Side-chain choices in an antibody Fv designed against a DUF6504 protein

The starting design was an antibody Fv modelled against a DUF6504 domain-containing protein from Bacillota. All structures and binding effects described here were computed, not measured.

Target sequence: MRLVDRPISVAAPGGRPAAFTWRGRTLTVGAVLEVWADTGEWWRGEPEKIFYRLTAAGGLYELYFEPSSAGWHLYKVYD

Starting design: VH: EVQLVESGGGLVQPGGSLRLSCAASGFTISDDYMHWVRQAPGKGLEWVASIYAGASVTYYADSVKGRFTISADTSKNTAYLQMNSLRAEDTAVYYCAREKVGSYSGNGMDYWGQGTLVTVSS VL: DIQMTQSPSSLSASVGDRVTITCRASQSFFIVVAWYQQKPGKAPKLLIYSNSLLQSGVPSRFSGSRSGTDFTLTISSLQPEDFATYYCQQTFHALNGPYTFGQGTKVEIK

Folding the sequences together gives this model.
Amino acid sequence: MRLVDRPISVAAPGGRPAAFTWRGRTLTVGAVLEVWADTGEWWRGEPEKIFYRLTAAGGLYELYFEPSSAGWHLYKVYD
Amino acid sequence: EVQLVESGGGLVQPGGSLRLSCAASGFTISDDYMHWVRQAPGKGLEWVASIYAGASVTYYADSVKGRFTISADTSKNTAYLQMNSLRAEDTAVYYCAREKVGSYSGNGMDYWGQGTLVTVSS
Amino acid sequence: DIQMTQSPSSLSASVGDRVTITCRASQSFFIVVAWYQQKPGKAPKLLIYSNSLLQSGVPSRFSGSRSGTDFTLTISSLQPEDFATYYCQQTFHALNGPYTFGQGTKVEIK
Repeated sequence: MRLVDRPISVAAPGGRPAAFTWRGRTLTVGAVLEVWADTGEWWRGEPEKIFYRLTAAGGLYELYFEPSSAGWHLYKVYD
Repeated sequence: EVQLVESGGGLVQPGGSLRLSCAASGFTISDDYMHWVRQAPGKGLEWVASIYAGASVTYYADSVKGRFTISADTSKNTAYLQMNSLRAEDTAVYYCAREKVGSYSGNGMDYWGQGTLVTVSS
Repeated sequence: DIQMTQSPSSLSASVGDRVTITCRASQSFFIVVAWYQQKPGKAPKLLIYSNSLLQSGVPSRFSGSRSGTDFTLTISSLQPEDFATYYCQQTFHALNGPYTFGQGTKVEIK
């Protein structure tokens, strides 16, 4: 497992990641295994981050979405 | 320069079928989202269907689910809308539009075609 | 499905006025909104994306903002060329959602 935490391009039609681009290569998501939220401003109901653990190209990855910026990051790569 | 050109509109009887085409240039359609949006005469915009061809993911408005099929031929850089079981309420100008994939979601439809008219009438 | 309720349905304003158009989402969480301008006989034009980011080539008098379930398009000083119909659109929902448009707001210049 490697911590990356870098912005990446993500295709998420309907709100679920379907592909992302990492190191110049577009990886198609095989399965979304788990979705969870970090804690956030509970009085507003928005978490700070929404995490996705998923498979792509035979590997395991974690992405997150930040509602405040509408931005995506690659968080972890599992080897 | 990004361009989108719709074609295939016309007059069709209720229950009939039409296939719309959206030829894209200036970008690769499998890299981005492609959308169909329609507008009935004198009415507002209505989203119809979307595709992310990079992963063969499609989405449909409830009003067209089961009757319309969005697809893409990446070798021709063209998106399609197959419309079956057409009804009078499907009469509209149909636009295709592109939405960029990037590090943000919600980039909006930044390029639109000119539209193609579909008239469903007996 | 997410419902986007746009108000007002129409308005009349003078050149130089500040104009505000509101789009209310049935859910506030995980929604990203875009704003479009459409003139008669033309395809829509993207103005604002990701709630508040200005599309390239769009005049800075246009701005977008969010407060809870309310998404707002503001024209700080209305110009004659701003006569058009404006639409909001849900462009993203992080968990689930279609690409729903609001009903539109027609802006007439007096």

Numbering runs sequentially along each chain. Heavy Y33, Y52, V57 and Y59 gathered around P13 in a target loop, while CDR-H3 made backbone hydrogen bonds with target V10, A70 and W72. Light F30 rested on target P47 and I50, light F92 lay against target G15, F65 and W72, and light R66, in the framework, formed a salt bridge with target E46. Each step made one substitution in the baseline, the best design up to that point.

1. The first substitution was F to Y at light position 29, in CDR-L1, where the phenylalanine lay against target G45. Predicted binding was essentially unchanged, and the baseline stayed. The tyrosine only grazed target G45 and E46, so its hydroxyl apparently found nothing useful to do.

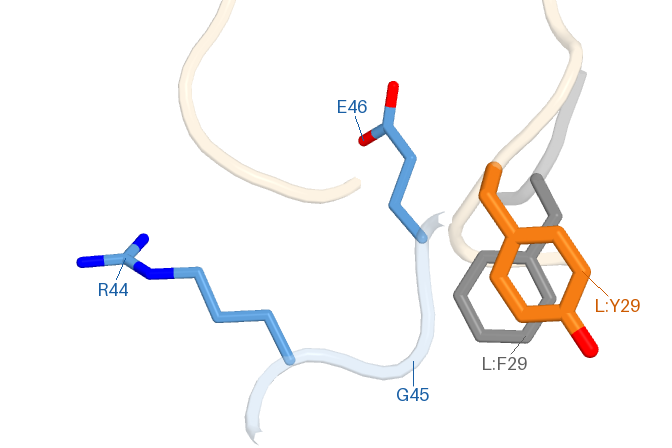
F to Y at light position 29, with the old side chain gray, the new one orange and target R44, G45 and E46 blue. Each close-up shows one of several predicted models, with close polar atoms joined by dashes; a bond that most other predictions lack is treated as absent in the text.

2. Heavy Y52, in CDR-H2, touched target A11, P13 and A19. Changing Y to H at this position was predicted to weaken binding greatly, and tyrosine was kept. The variant could not be placed reliably, so any reason is tentative, but a smaller, more polar ring may cover this nonpolar patch poorly.

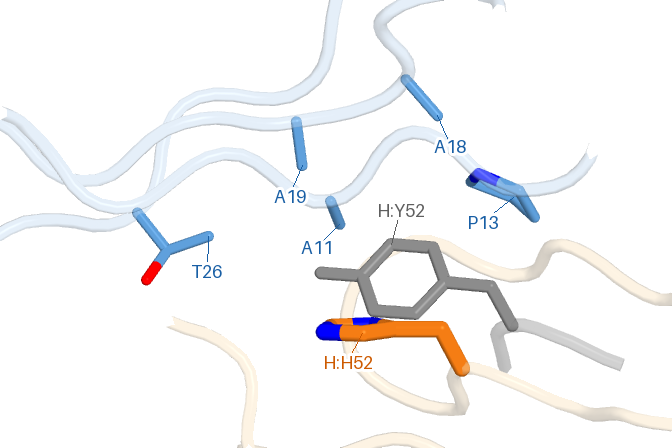
Y to H at heavy position 52, near target A11, P13 and A19.

3. The same tyrosine, on the same alanine and proline patch, was next changed from Y to W at heavy position 52. A large predicted loss of binding ruled this out. No dependable pose emerged, though the result suggested that aromatic character alone was insufficient and that ring shape mattered.

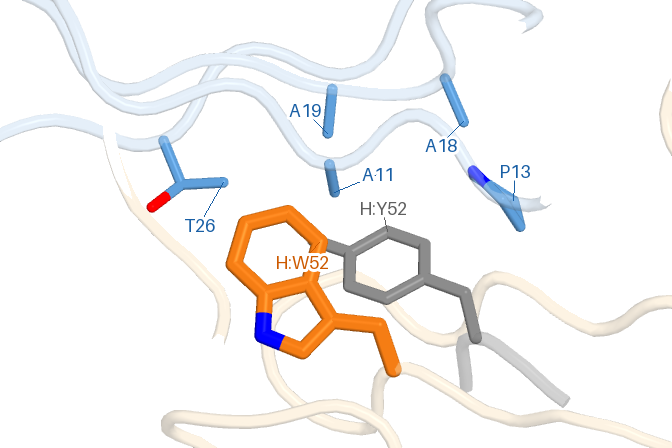
Y to W at heavy position 52, near target A11, P13 and A19.

4. In CDR-L3, L to M at light position 95 replaced a leucine that brushed target G15 and Y52. The prediction hardly moved, so leucine remained. Methionine reached target V35, but the cost of ordering its flexible side chain may have offset that contact.

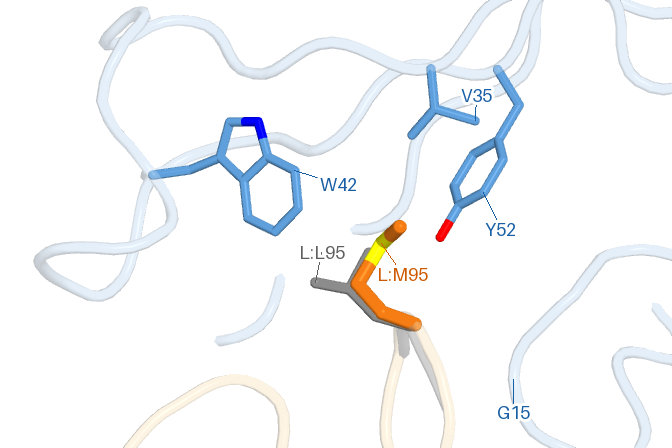
L to M at light position 95, with target G15, V35, W42 and Y52.

5. Heavy Y59, in CDR-H2, lay on target P13 and G14 and hydrogen bonded to the P13 backbone. The substitution Y to K was predicted to weaken binding and was dropped. Its contacts were uncertain for lack of a reliable model, but a charged side chain plausibly suited the proline surface less well.

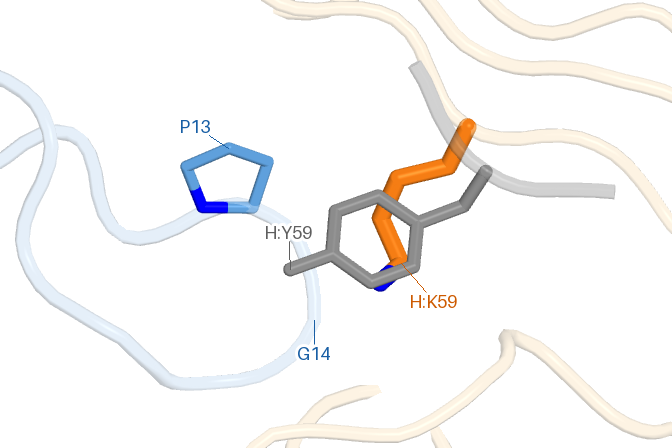
Y to K at heavy position 59, beside target P13 and G14.

6. In CDR-H3, S to L at heavy position 103 altered a residue whose backbone hydrogen bonded to that of target W72. This was predicted to strengthen binding greatly, and it became the baseline. Leucine kept the bond and settled against target P7 and I8, probably burying nonpolar surface that serine could not cover. Elsewhere, light G97 and Y99 gained hydrogen bonds to the target G14 backbone, while heavy Y59 and Y104 lost their packing against target P13 and S69, respectively.

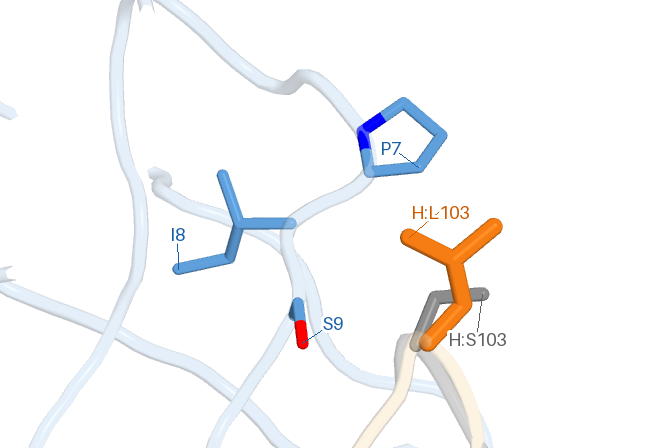
S to L at heavy position 103, with target P7, I8 and S9.

7. Heavy A55, in CDR-H2, made only glancing contact with target A18 and T28. With A to M at this position, predicted binding fell sharply, and alanine was retained. Methionine pressed against both residues, but the light chain lost its hydrogen bonds to target G14, and light F92 left target W72. The added bulk may have shifted the whole Fv.

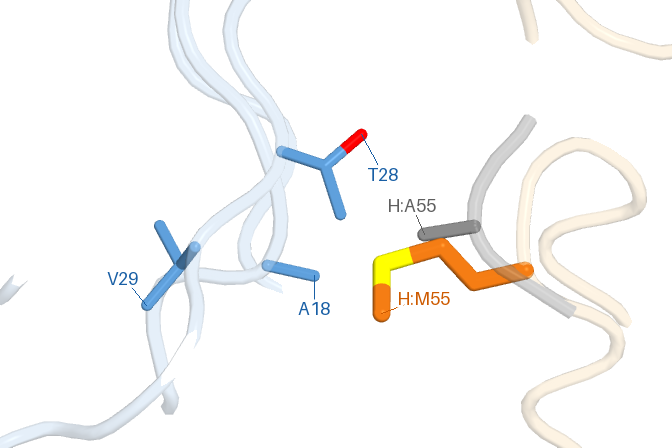
A to M at heavy position 55, with target A18, T28 and V29.

8. This step tried Y to R at heavy position 52, where the tyrosine now rested on target A11 and A19. It was predicted to weaken binding severely and was discarded. There was no trustworthy pose to inspect, but a flexible, charged side chain seemed a poor replacement for a ring lying on alanines.

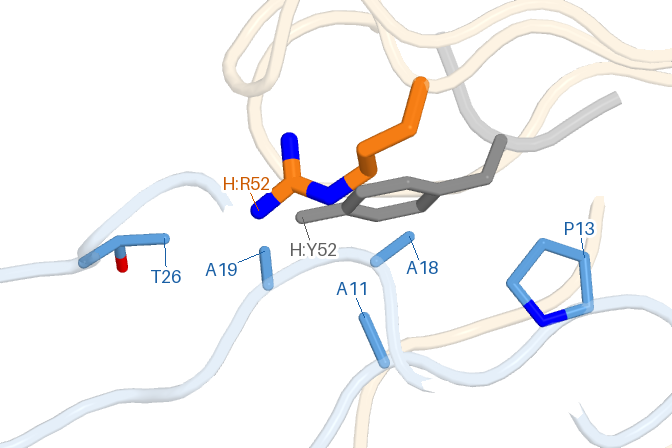
Y to R at heavy position 52, near target A11, P13 and A19.

9. Heavy Y33, in CDR-H1, covered target A11, A12 and P13 and hydrogen bonded to the A12 backbone. Changing Y to L here was predicted to strengthen binding, and the substitution was carried forward. Leucine touched only target P13, and light A94 lost its packing against target F65. However, heavy A55, heavy V57 and light Y99 closed onto target T28, A18 and G14, respectively. A smaller side chain may have let its neighbours seat better.

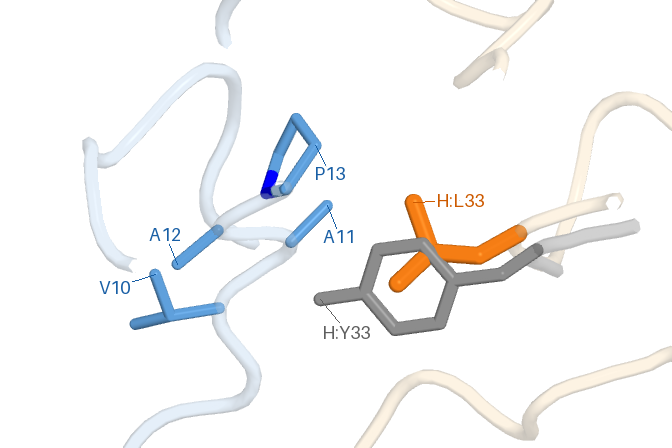
Y to L at heavy position 33, along target V10 to P13.

10. Next came Y to V at heavy position 59, where the tyrosine by then lay only on target G14. Predicted binding strengthened, and valine joined the baseline. It contacted both target P13 and G14, and heavy Y52 regained its contact with that proline. A compact nonpolar group probably fitted this loop more closely than the long ring had.

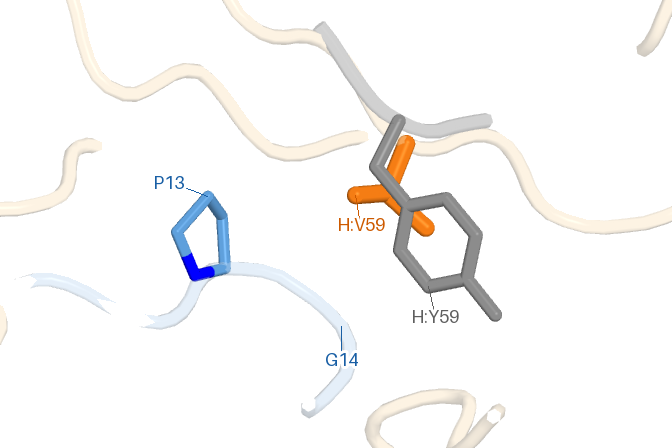
Y to V at heavy position 59, beside target P13 and G14.

11. Light L53, in CDR-L2, had no persistent contact with the target. The substitution L to N left predicted binding about the same and was not adopted. Asparagine also stayed clear of the target, which likely explained the indifference.

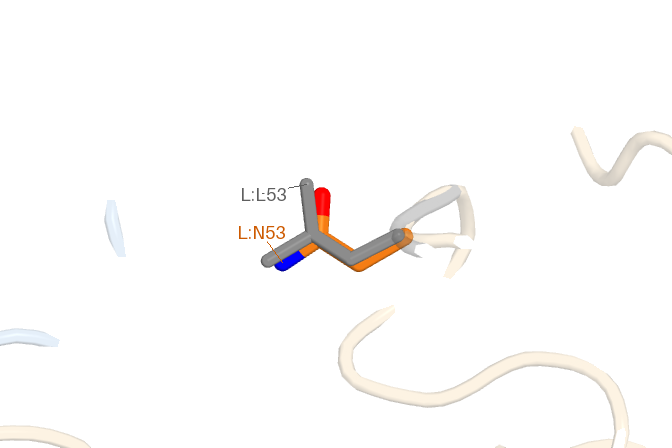
L to N at light position 53, with no target residue near enough to draw.

12. In CDR-L3, N to L at light position 96 replaced an asparagine that skimmed target G14. Binding was predicted to weaken, so the baseline held. Leucine made the same faint contact, and the contacts therefore did not explain the loss.

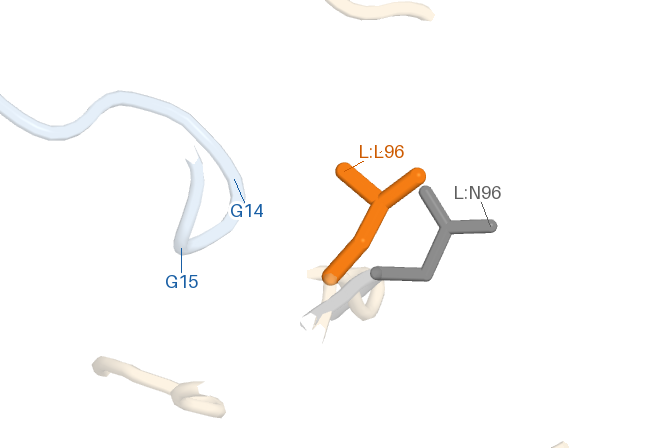
N to L at light position 96, near target G14 and G15.

13. In the same loop, P to V at light position 98 removed a proline with no lasting target contact. The predicted effect was negligible, and proline stayed. Valine grazed target G14, and the interface shifted. Heavy S105 and light F30 gained packing, while heavy Y52 and V57 left target P13 and light G97 lost its bond to target G14. These changes may have cancelled out.

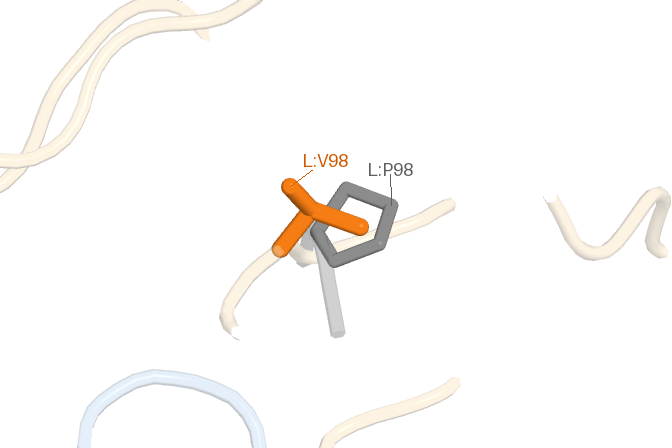
P to V at light position 98, with the old binder laid onto the new pose and no target residue in drawing range.

14. Heavy L33 rested on target P13 when this step changed L to F at that position. The substitution was predicted to weaken binding and was set aside. The ring spanned target A11, A12 and P13, as tyrosine had. Despite some gains elsewhere, heavy Y52 and V57 came off target P13, and the light R66 salt bridge was lost. Both aromatic residues had thus fared worse than leucine, suggesting that a ring here crowded its neighbours.

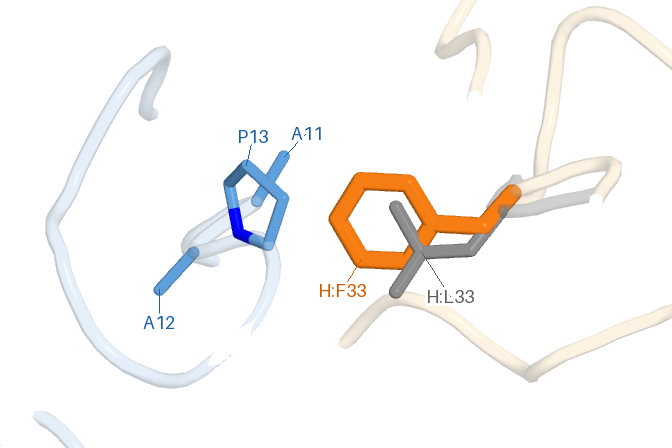
L to F at heavy position 33, with target A11, A12 and P13.

15. The substitution V to N at heavy position 59 replaced the valine lying on target P13 and G14. Predicted binding weakened markedly, and valine was kept. Asparagine scarcely reached target P13, and heavy Y52 and V57 lost that proline too, although new contacts formed elsewhere. Together with the lysine result, this pointed to a need for nonpolar character, beyond small size.

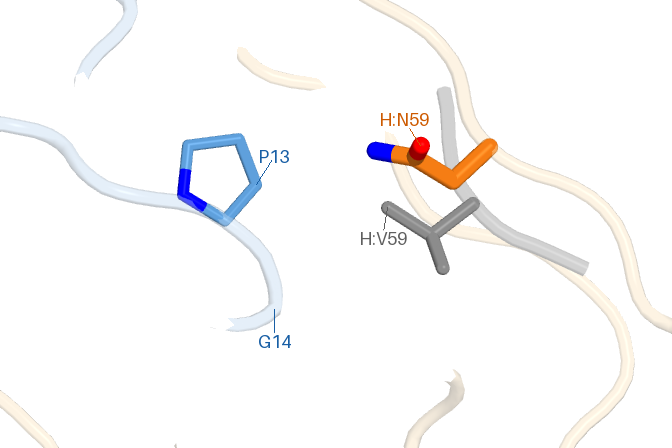
V to N at heavy position 59, beside target P13 and G14.

16. Heavy V101, in CDR-H3, sat against target A11. Changing V to L was predicted to weaken binding greatly, leaving the baseline as it was. Leucine still touched that alanine, but heavy G102 lost its backbone hydrogen bond with target V10, and heavy Y52 and V57 left target P13. The longer side chain may have propped the backbones apart.

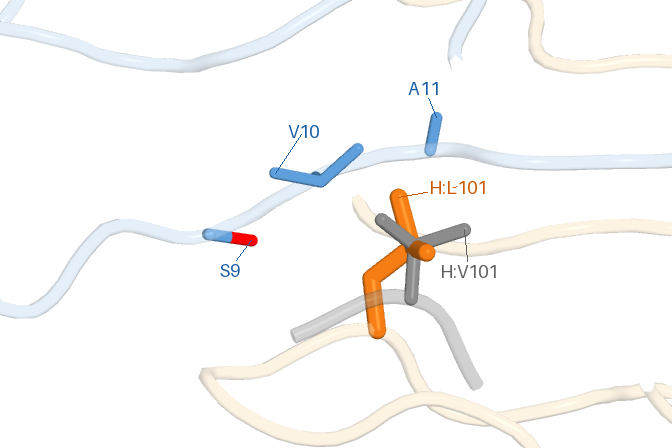
V to L at heavy position 101, with target S9, V10 and A11.

17. This step made A to S at heavy position 55, where alanine lightly touched target A18 and T28. No appreciable change in binding was predicted, and alanine remained. Serine made the same marginal contacts, suggesting that this site tolerated a small polar group far better than the bulk of methionine.

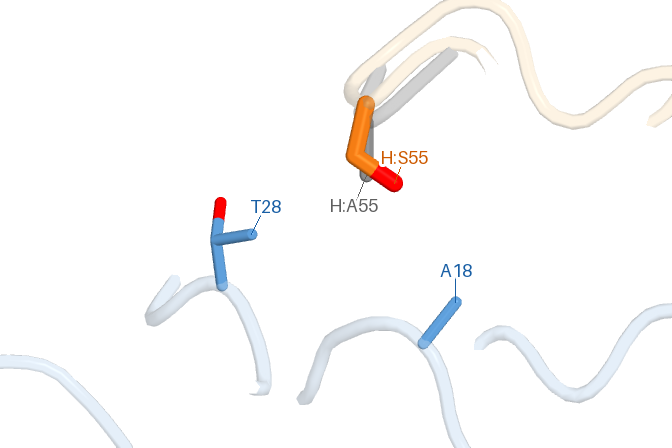
A to S at heavy position 55, near target A18 and T28.

18. Light F92, in CDR-L3, nestled against target G15, F65 and W72. The substitution F to D was predicted to weaken binding and was not kept. Aspartate merely brushed target G14 and G15, and the rearranged interface lost the light R66 salt bridge, among other changes. A short, charged group probably could not replace a ring against the target's aromatic side chains.

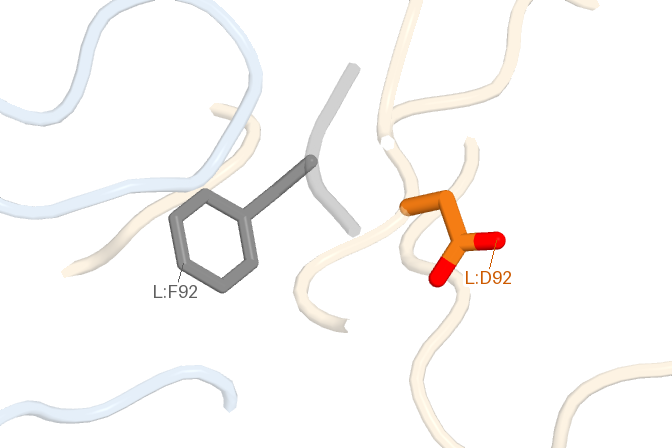
F to D at light position 92, with the old binder laid onto the new pose and no target residue in drawing range.

The best design overall was the baseline reached at step 10. It carried three heavy chain substitutions, S to L at position 103, Y to L at position 33 and Y to V at position 59. It was predicted to bind far more strongly than the start, with a confidently modelled interface.

Final design: VH: EVQLVESGGGLVQPGGSLRLSCAASGFTISDDLMHWVRQAPGKGLEWVASIYAGASVTVYADSVKGRFTISADTSKNTAYLQMNSLRAEDTAVYYCAREKVGLYSGNGMDYWGQGTLVTVSS VL: DIQMTQSPSSLSASVGDRVTITCRASQSFFIVVAWYQQKPGKAPKLLIYSNSLLQSGVPSRFSGSRSGTDFTLTISSLQPEDFATYYCQQTFHALNGPYTFGQGTKVEIK

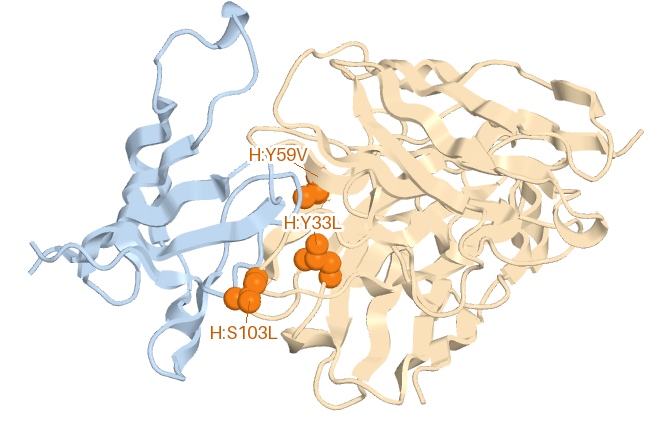
The final complex, with the target pale blue, the binder pale orange and side chains that differ from the start as orange spheres.

For this target, the predictions favored closely fitted nonpolar side chains along the stretch from target P7 to A19. Leucine at heavy 103 covered target P7 and I8. Around target P13, the preferred arrangement was aliphatic residues at heavy 33 and 59 with tyrosine at heavy 52, where histidine, tryptophan and arginine all fared much worse. Valine suited heavy 101, a small residue suited heavy 55, and phenylalanine was preferred to aspartate at light 92, facing target F65 and W72. Hydrogen bonds to the target backbone accompanied this packing, from CDR-H3 to V10, A70 and W72 and from CDR-L3 to G14.

The predictions argued against lysine or asparagine at heavy 59, rings at heavy 33, extra bulk at heavy 55 or 101, and leucine at light 96. More contact at one residue was no guarantee of stronger predicted binding: the favored side chains filled their own space while letting their neighbours stay on the target.